User: What are the two sequences?

Advisor: The target, a bacterial DUF433 domain-containing protein, possibly just one domain of it, is: MTLHERIVRDPVICGGQPTFRGTRVLLRTVLGYLAHGERTETLLSDFPTLTEDDVRAAIAFAAASAAEDLPAPPPAPKDLKVA

The starting design, a 79-residue minibinder, is: GEAGLRRYLRRKLRASDRVIDRIVLRFQNFFDADEAAEAAGDPEELRKVEADFMRDMRRKGKRFAKLAREVQALKAALQ

Co-folded model of the target and the binder:
């Protein structure tokens, strides 16, 4: 299972908020632990259904989200065939 | 809500702000899951959410299990 497959939205779990596949642990909860400086050992002890790969997936998700907030490159010249 | 939960936990626990922050995050995760199951009208999911949370708290010790029961009882007052 790749890292991006570990974080899912299931409408019946936490209202469709991002959670770790097969659990009811919110991505937000894990990122909150990391933001408070908690070690991975403490996090996995508190959420034994998670693995180190889940923690890496949370970080990868955050990194990807941050990359999308960067200014977009200038638009290329438009050739609109459809319009 | 969150402020009420923090005040309650500070009264009940002789713990650092860091420990309180972790416990708040765990309880908020439970509240989100519980409220979503209740709003969906899914009693099986609600039962699982509550059972899993209590099992998790019991694993941490009798003190945490007692705290979890107290917080569930006060949930409406804290939110």
């Amino acid at each position: 299972m790749t890292l991006h497959e570990r974080i899912v939205r299931d409408p019946v779990i936490c209202g469709g908020q991002p959670t770790f596949r097969g659990t009811r642990v919110l991505l937000r909860t894990v990122l909150g632990y990391l933001a408070h400086g908690e070690r991975t050992e403490t996090l996995l002890s508190d959420f034994p259904t998670l693995t180190e790969d889940d923690v890496r997936a949370a970080i990868a998700f955050a990194a990807a989200s941050a990359a999308e907030d960067l200014p977009a490159p200038p638009p290329a010249p438009k050739d609109l065939k459809v319009a | 809500g969150e402020a009420g939960l923090r005040r309650y936990l500070r009264r009940k626990l002789r713990a650092s702000d860091r420990v309180i922050d972790r416990i708040v995050l765990r309880f908020q995760n439970f509240f989100d899951a519980d409220e979503a199951a209740e709003a969906a009208g899914d009693p099986e999911e609600l039962r699982k959410v509550e059972a899993d949370f209590m099992r998790d708290m019991r694993r941490k010790g009798k003190r945490f299990a007692k705290l979890a029961r107290e917080v569930q009882a006060l949930k409406a007052a804290l939110q």

User: Where do they meet?

Advisor: The binder's second and third helices face a site that includes the target's helical residues Arg28, Thr29, Gly32, Tyr33, His36 and Asp46, and its loop residues Cys14, Arg24, Leu26, Gly37, Glu38 and Phe47. All structures and outcomes here are model predictions, untested by experiment. Each candidate makes one substitution in the running best, initially the starting design.

User: Lys48, in the binder's third helix, only grazes the target's Arg24. What's the likely effect of Lys48 to Leu?

Advisor: Likely no real change in predicted binding, so Lys48 stays. Leucine also just brushes Arg24, which suggests the position is too peripheral for its charge to matter much.

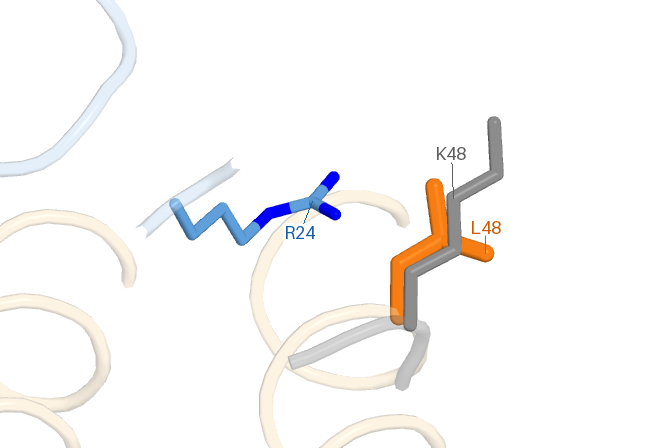
Lys48 to Leu beside the target's Arg24, with the old side chain gray, the new one orange and target residues blue. Here and below, any dashes link polar atoms that lie close in one sampled model; the description keeps to bonds found in a majority of the models.

User: Leu25, in the binder's second helix, rests against the target's Gly32 and Tyr33. Can I order Leu25 to Tyr without worrying about losing binding?

Advisor: No, predicted binding drops sharply, and the complex has no reliable placement. Glycine lacks a side chain, letting the helices approach closely, so a rigid ring may not fit.

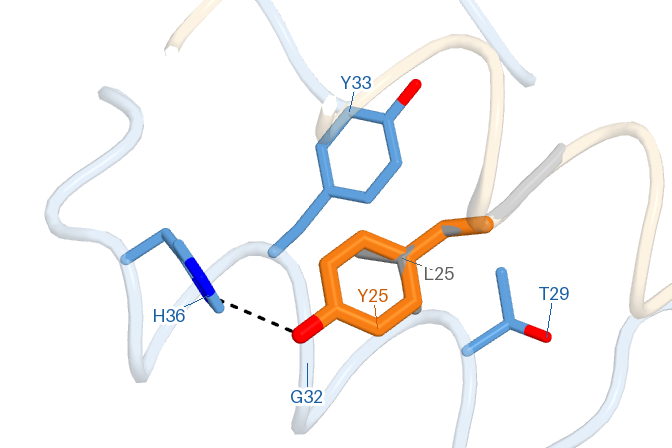
Leu25 to Tyr, with the target's Thr29, Gly32, Tyr33 and His36.

User: Arg22, in the same binder helix, touches the target's Tyr33, Glu38 and Thr42 and forms salt bridges with Glu38 and Asp46. If the running best acquires Arg22 to Tyr, which direction would binding move?

Advisor: Steeply downward, the predictions say. No dependable arrangement emerges, but a broad ring may be hard to accommodate where arginine can bend.

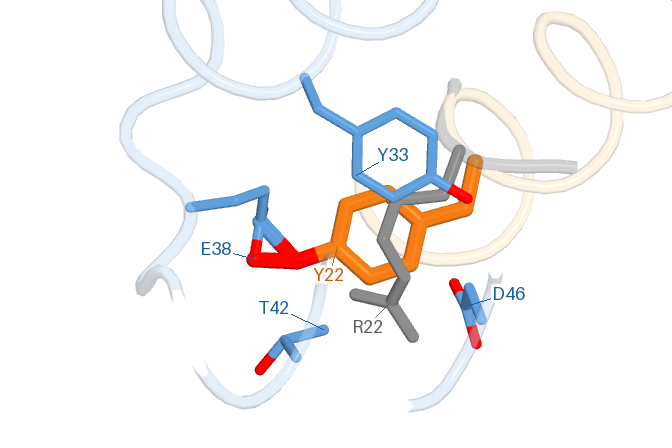
Arg22 to Tyr, with the target's Tyr33, Glu38, Thr42 and Asp46.

User: Can Arg22 to Glu, reversing the charge in those salt bridges, out-bind the running best?

Advisor: No, it is predicted to fall far short, again with an uncertain placement. A negative charge here is probably repelled by the target's Glu38 and Asp46.

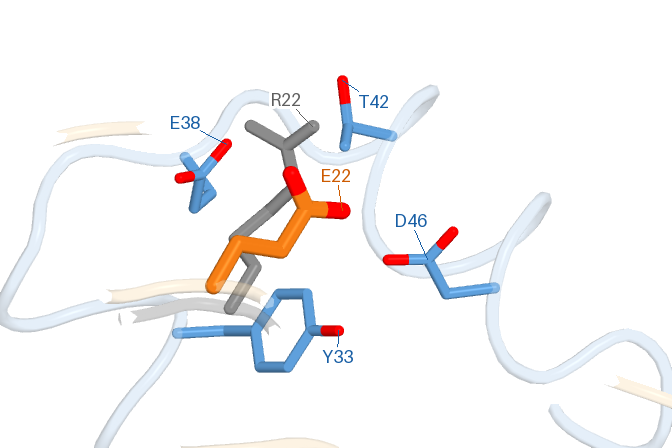
Arg22 to Glu, with the target's Tyr33, Glu38, Thr42 and Asp46.

User: Arg18, also in the binder's second helix, hydrogen-bonds to the backbone of the target's Gly37 and lies along Glu38 in a salt bridge. What's the likely effect of Arg18 to Asp?

Advisor: Likely a loss in predicted binding. Aspartate makes neither bond and scarcely reaches Glu38. It seems too short, as well as unsuitably charged, for this loop.

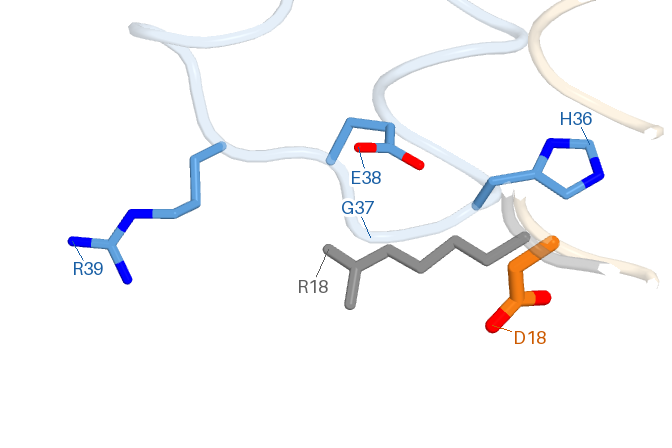
Arg18 to Asp, with the target's His36, Gly37, Glu38 and Arg39.

User: Back at Leu25, against the target's Gly32 and Tyr33, can I order Leu25 to Met without losing binding?

Advisor: Yes, binding is expected to hold steady, and leucine stays in the running best. Methionine keeps those contacts and also reaches the target's His36. Its flexible, nonpolar chain apparently fills the space about as well.

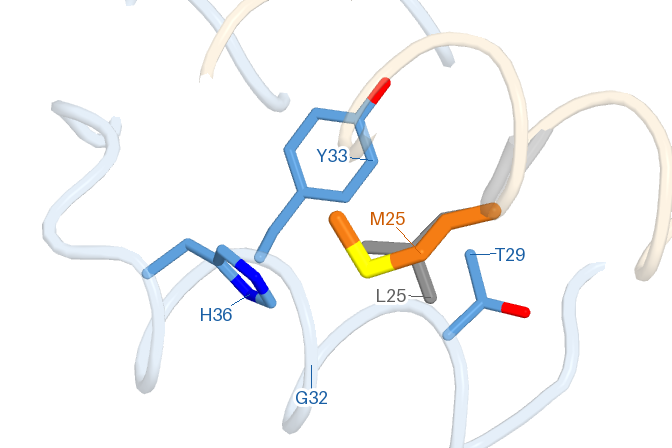
Leu25 to Met, with the target's Thr29, Gly32, Tyr33 and His36.

User: Glu45, in the binder's third helix, forms a salt bridge with the target's Arg24. With Glu45 to Arg, which way would binding move?

Advisor: Far downward, most likely, with no trustworthy model of the complex. The substitution replaces an attraction with a probable repulsion between arginines.

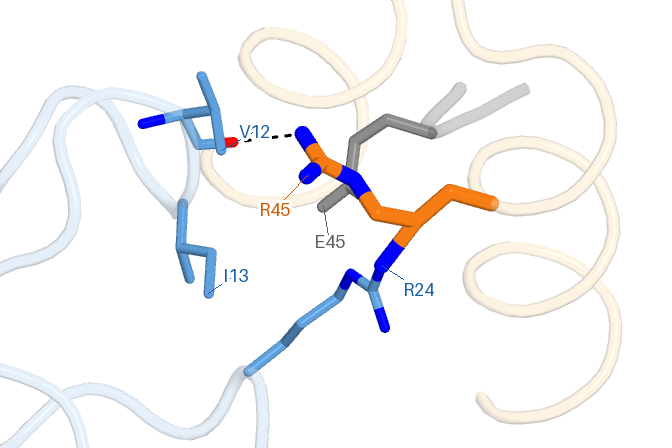
Glu45 to Arg, with the target's Val12, Ile13 and Arg24.

User: Asn29, in the binder's second helix, hydrogen-bonds to the backbone of the target's Arg24 and Leu26 and to Thr29, while nestling against Leu26 and Thr29. Can Asn29 to Arg out-bind the running best?

Advisor: No, its predicted binding is much weaker, and its position on the target is unresolved. Asparagine's compact amide both donates and accepts hydrogen bonds, a fit that the longer arginine probably cannot reproduce.

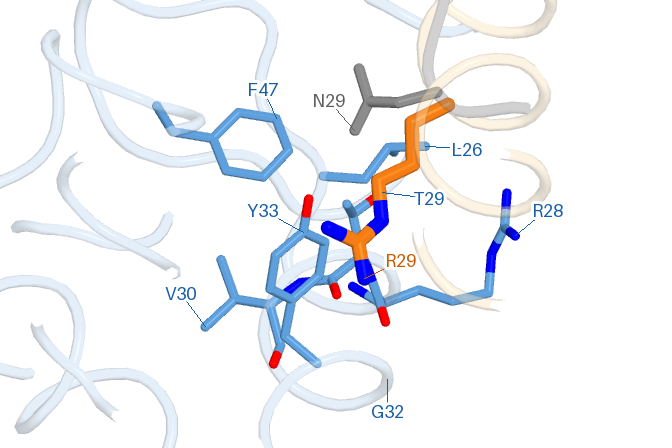
Asn29 to Arg overlaid on the running best's pose, with the target's Leu26, Arg28, Thr29, Val30, Gly32, Tyr33 and Phe47.

User: What's the likely effect of Glu45 to Tyr, putting a neutral ring in place of the acid paired with the target's Arg24?

Advisor: Likely a large loss, and the predictions settle on no clear binding mode. Since a neutral replacement suffers as well as a positive one, the salt bridge itself probably matters, though both replacements are also bulkier.

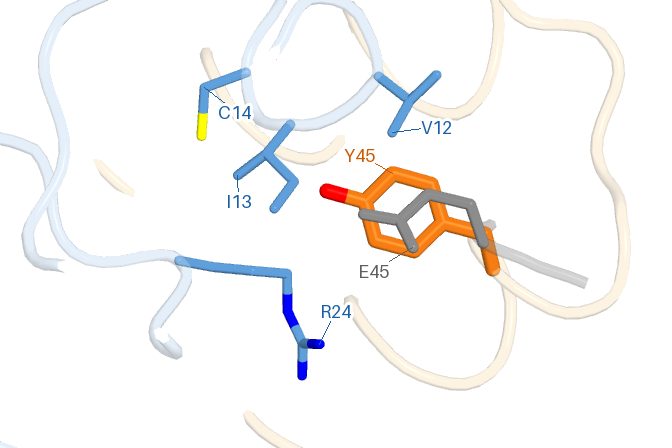
Glu45 to Tyr, with the target's Val12, Ile13, Cys14 and Arg24.

User: Asp32, in the binder's second helix, touches the target's Leu26 and forms a salt bridge with Arg28. Can I order Asp32 to Glu without losing binding?

Advisor: Yes, predicted binding improves, and this becomes the running best. Glutamate keeps those contacts, reaches the target's Cys14 and hydrogen-bonds to Gln17. The binder's Ala33 now meets the target's Arg24, and its Lys48 comes near that like charge. The new contacts need not be the cause, since glutamate also suits a helix better than aspartate does.

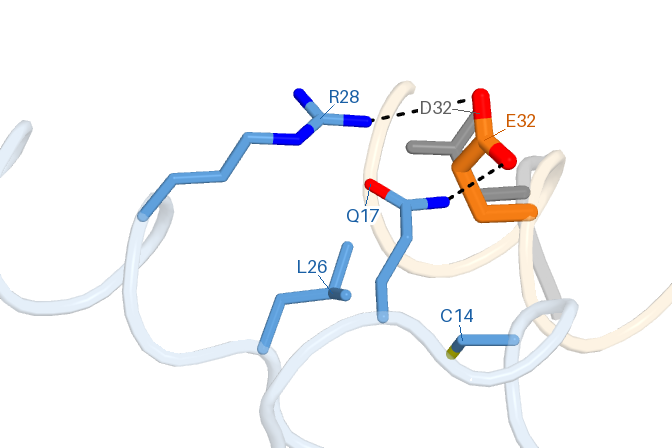
Asp32 to Glu, with the target's Cys14, Gln17, Leu26 and Arg28.

User: If the running best acquires Arg18 to Ile, replacing the side chain that bonds to the target's Gly37 and Glu38, where would binding go?

Advisor: Downward, by prediction. Isoleucine hardly meets Glu38, and the binder's Arg22 loses its close fit there, although its Arg26 gains a hydrogen bond to the backbone of the target's Asp46. Alongside the aspartate result, this suggests position 18 benefits from a long, positive hydrogen-bond donor.

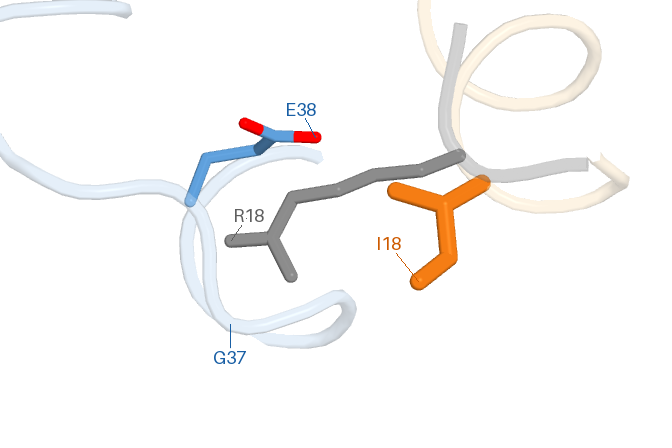
Arg18 to Ile, with the target's Gly37 and Glu38.

User: Can Leu25 to Ile, setting an isomer against the target's Gly32 and Tyr33, out-bind the running best?

Advisor: No, it is predicted to fall well short, with no convincing placement. Isoleucine branches right beside the backbone, unlike leucine and methionine, so shape seems to matter here as well as hydrophobicity.

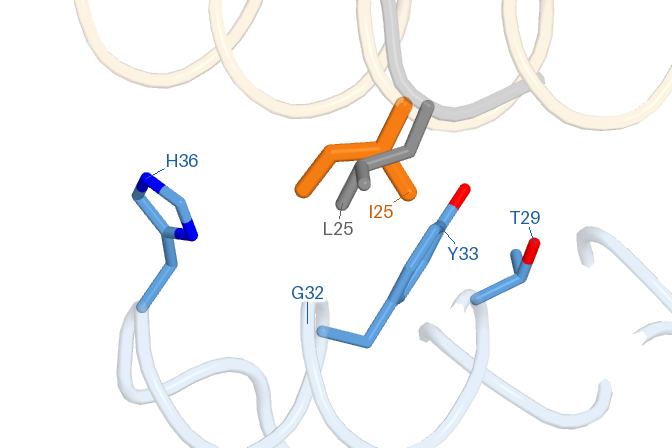
Leu25 to Ile, with the target's Thr29, Gly32, Tyr33 and His36.

User: Ala36, in the binder's second helix, sits against the target's Cys14. What's the likely effect of Ala36 to Tyr?

Advisor: Likely a loss in modelled binding. Tyrosine touches the target's Cys14 and Gly15, but the binder's Ala33 and Lys48 move away from the target's Arg24. The ring may prop this end of the interface open.

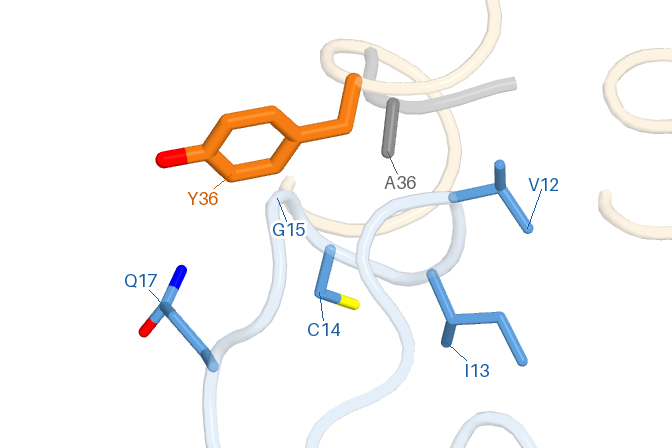
Ala36 to Tyr, with the target's Val12, Ile13, Cys14, Gly15 and Gln17.

User: Can I safely order Arg22 to Phe, replacing the residue that lies by the target's Tyr33 and pairs with Glu38 and Asp46?

Advisor: No, predicted binding drops heavily. Phenylalanine touches the target's Tyr33, His36 and Glu38, without the salt bridges. The binder's Arg18 gains a hydrogen bond to the His36 backbone but loses its close fit with Glu38. As with tyrosine, the ring may be too bulky, though the contacts alone don't show that.

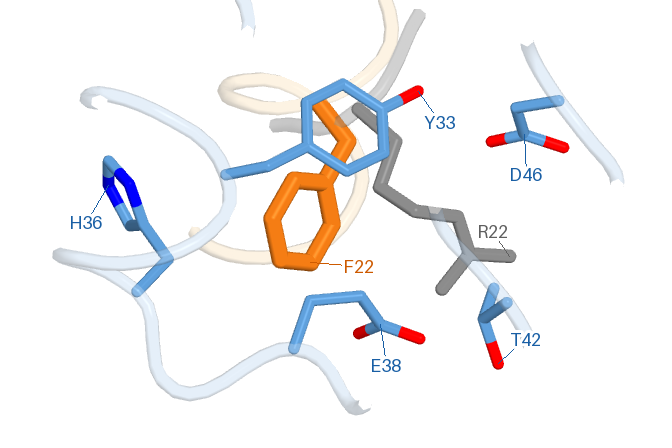
Arg22 to Phe, with the target's Tyr33, His36, Glu38, Thr42 and Asp46.

User: The binder's Glu32 touches the target's Cys14 and Leu26 and bonds to Gln17 and Arg28. With Glu32 to Ala, which direction would binding move?

Advisor: Probably nowhere; the prediction stays flat, and Glu32 is retained. Alanine keeps only the Cys14 contact, so the polar bonds look dispensable. Glutamate and alanine both favor helices and both touch Cys14, either of which might explain an advantage over aspartate.

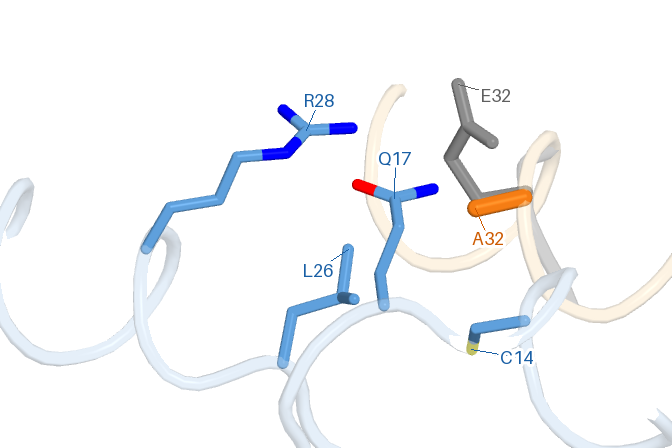
Glu32 to Ala, with the target's Cys14, Gln17, Leu26 and Arg28.

User: Can Leu25 to Asp, placing an acid by the target's Gly32 and Tyr33, out-bind the running best?

Advisor: No, it trails far behind in the predictions. Aspartate touches only Tyr33, while the binder's Arg18 and Glu32 lose their close fit with the target's Glu38 and Cys14, respectively. Burying a short, charged group on this surface is probably costly.

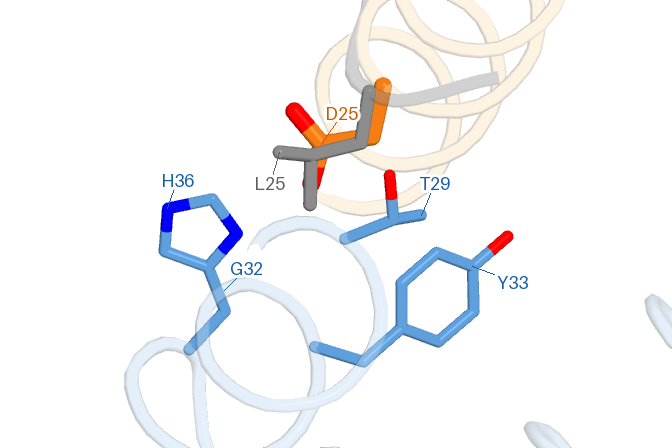
Leu25 to Asp, with the target's Thr29, Gly32, Tyr33 and His36.

User: What's the likely effect of Leu25 to Pro, at that same Gly32 and Tyr33 patch?

Advisor: Likely a loss in predicted binding. Proline keeps only Tyr33. The binder's Arg22 gains a backbone hydrogen bond to that residue, but its Arg18 slips from the target's Gly37 and Glu38, and its Asp21 leaves His36. Proline may distort the helix, though the contacts don't explain why it costs less than isoleucine.

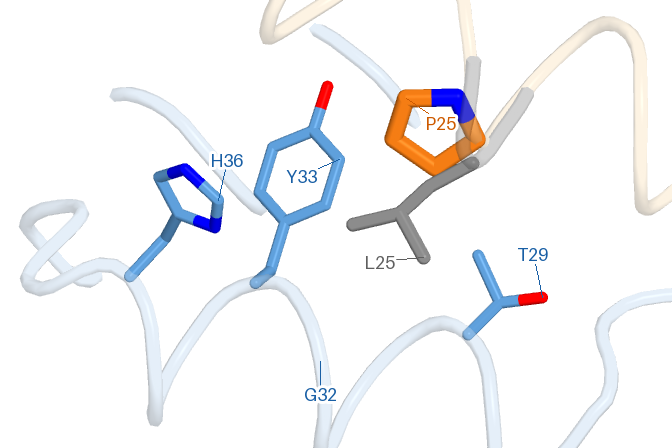
Leu25 to Pro, with the target's Thr29, Gly32, Tyr33 and His36.

User: Can I order Arg22 to Val, beside the target's Tyr33 and its salt-bridge partners Glu38 and Asp46, without losing binding?

Advisor: Yes, predicted binding improves greatly, and this becomes the running best. Valine gives up the salt bridges and fits against the target's Tyr33, His36 and Glu38. The binder's Arg18 shifts from Gly37 to His36, touching it and bonding to its backbone, and keeps its Glu38 salt bridge in looser contact. The binder's Arg26 leaves Tyr33. Phenylalanine touches the same residues as valine yet fares far worse, so compact size probably makes the difference.

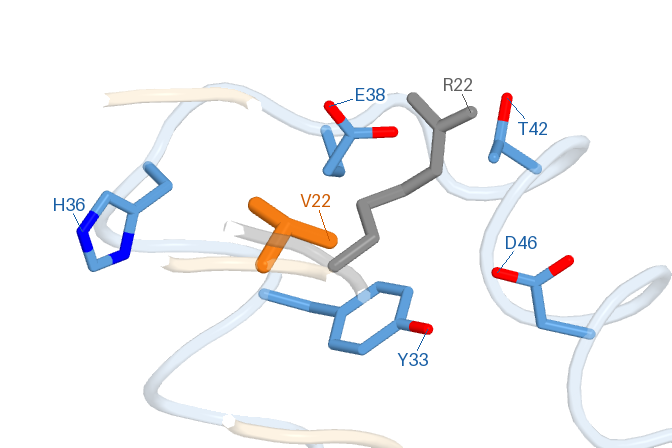
Arg22 to Val, with the target's Tyr33, His36, Glu38, Thr42 and Asp46.

User: Which design is best overall?

Advisor: The one carrying Asp32 to Glu and Arg22 to Val. It has a confidently modelled interface and is predicted to bind far better than the start. Its sequence is: GEAGLRRYLRRKLRASDRVIDVIVLRFQNFFEADEAAEAAGDPEELRKVEADFMRDMRRKGKRFAKLAREVQALKAALQ

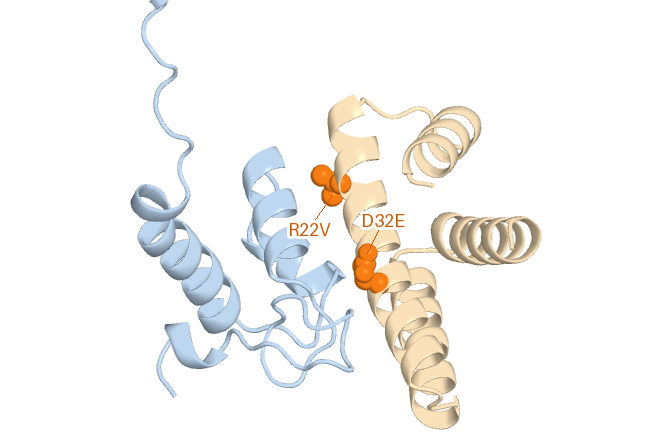
The final complex, with the target pale blue, the binder pale orange and the side chains from Arg22 to Val and Asp32 to Glu as orange spheres.

User: What does this target want from a binder?

Advisor: The predictions favor a close nonpolar fit around the target's Gly32, Tyr33 and His36: compact valine at binder position 22, and leucine or methionine at 25. They disfavor aromatic rings and acids at both, and isoleucine or proline at 25.

Around that patch, they favor the binder's Asn29 for hydrogen bonds to the target's backbone and Thr29, Glu45 opposite the target's Arg24, and Arg18 reaching the target's His36 and Glu38. Bulky replacements at 29 and 45, and short ones at 18, are predicted to weaken binding. Near the target's Cys14, they favor glutamate or alanine over aspartate at binder position 32 and a small residue at 36, while position 48 tolerates lysine or leucine.

The binder's Arg26 and Lys60 pair with the target's Asp46, and its Asp52 with Arg24, but no candidate probes their worth. As positions 22 and 32 show, a modelled salt bridge can be expendable, and here the predictions often favor a fitting shape over extra contacts.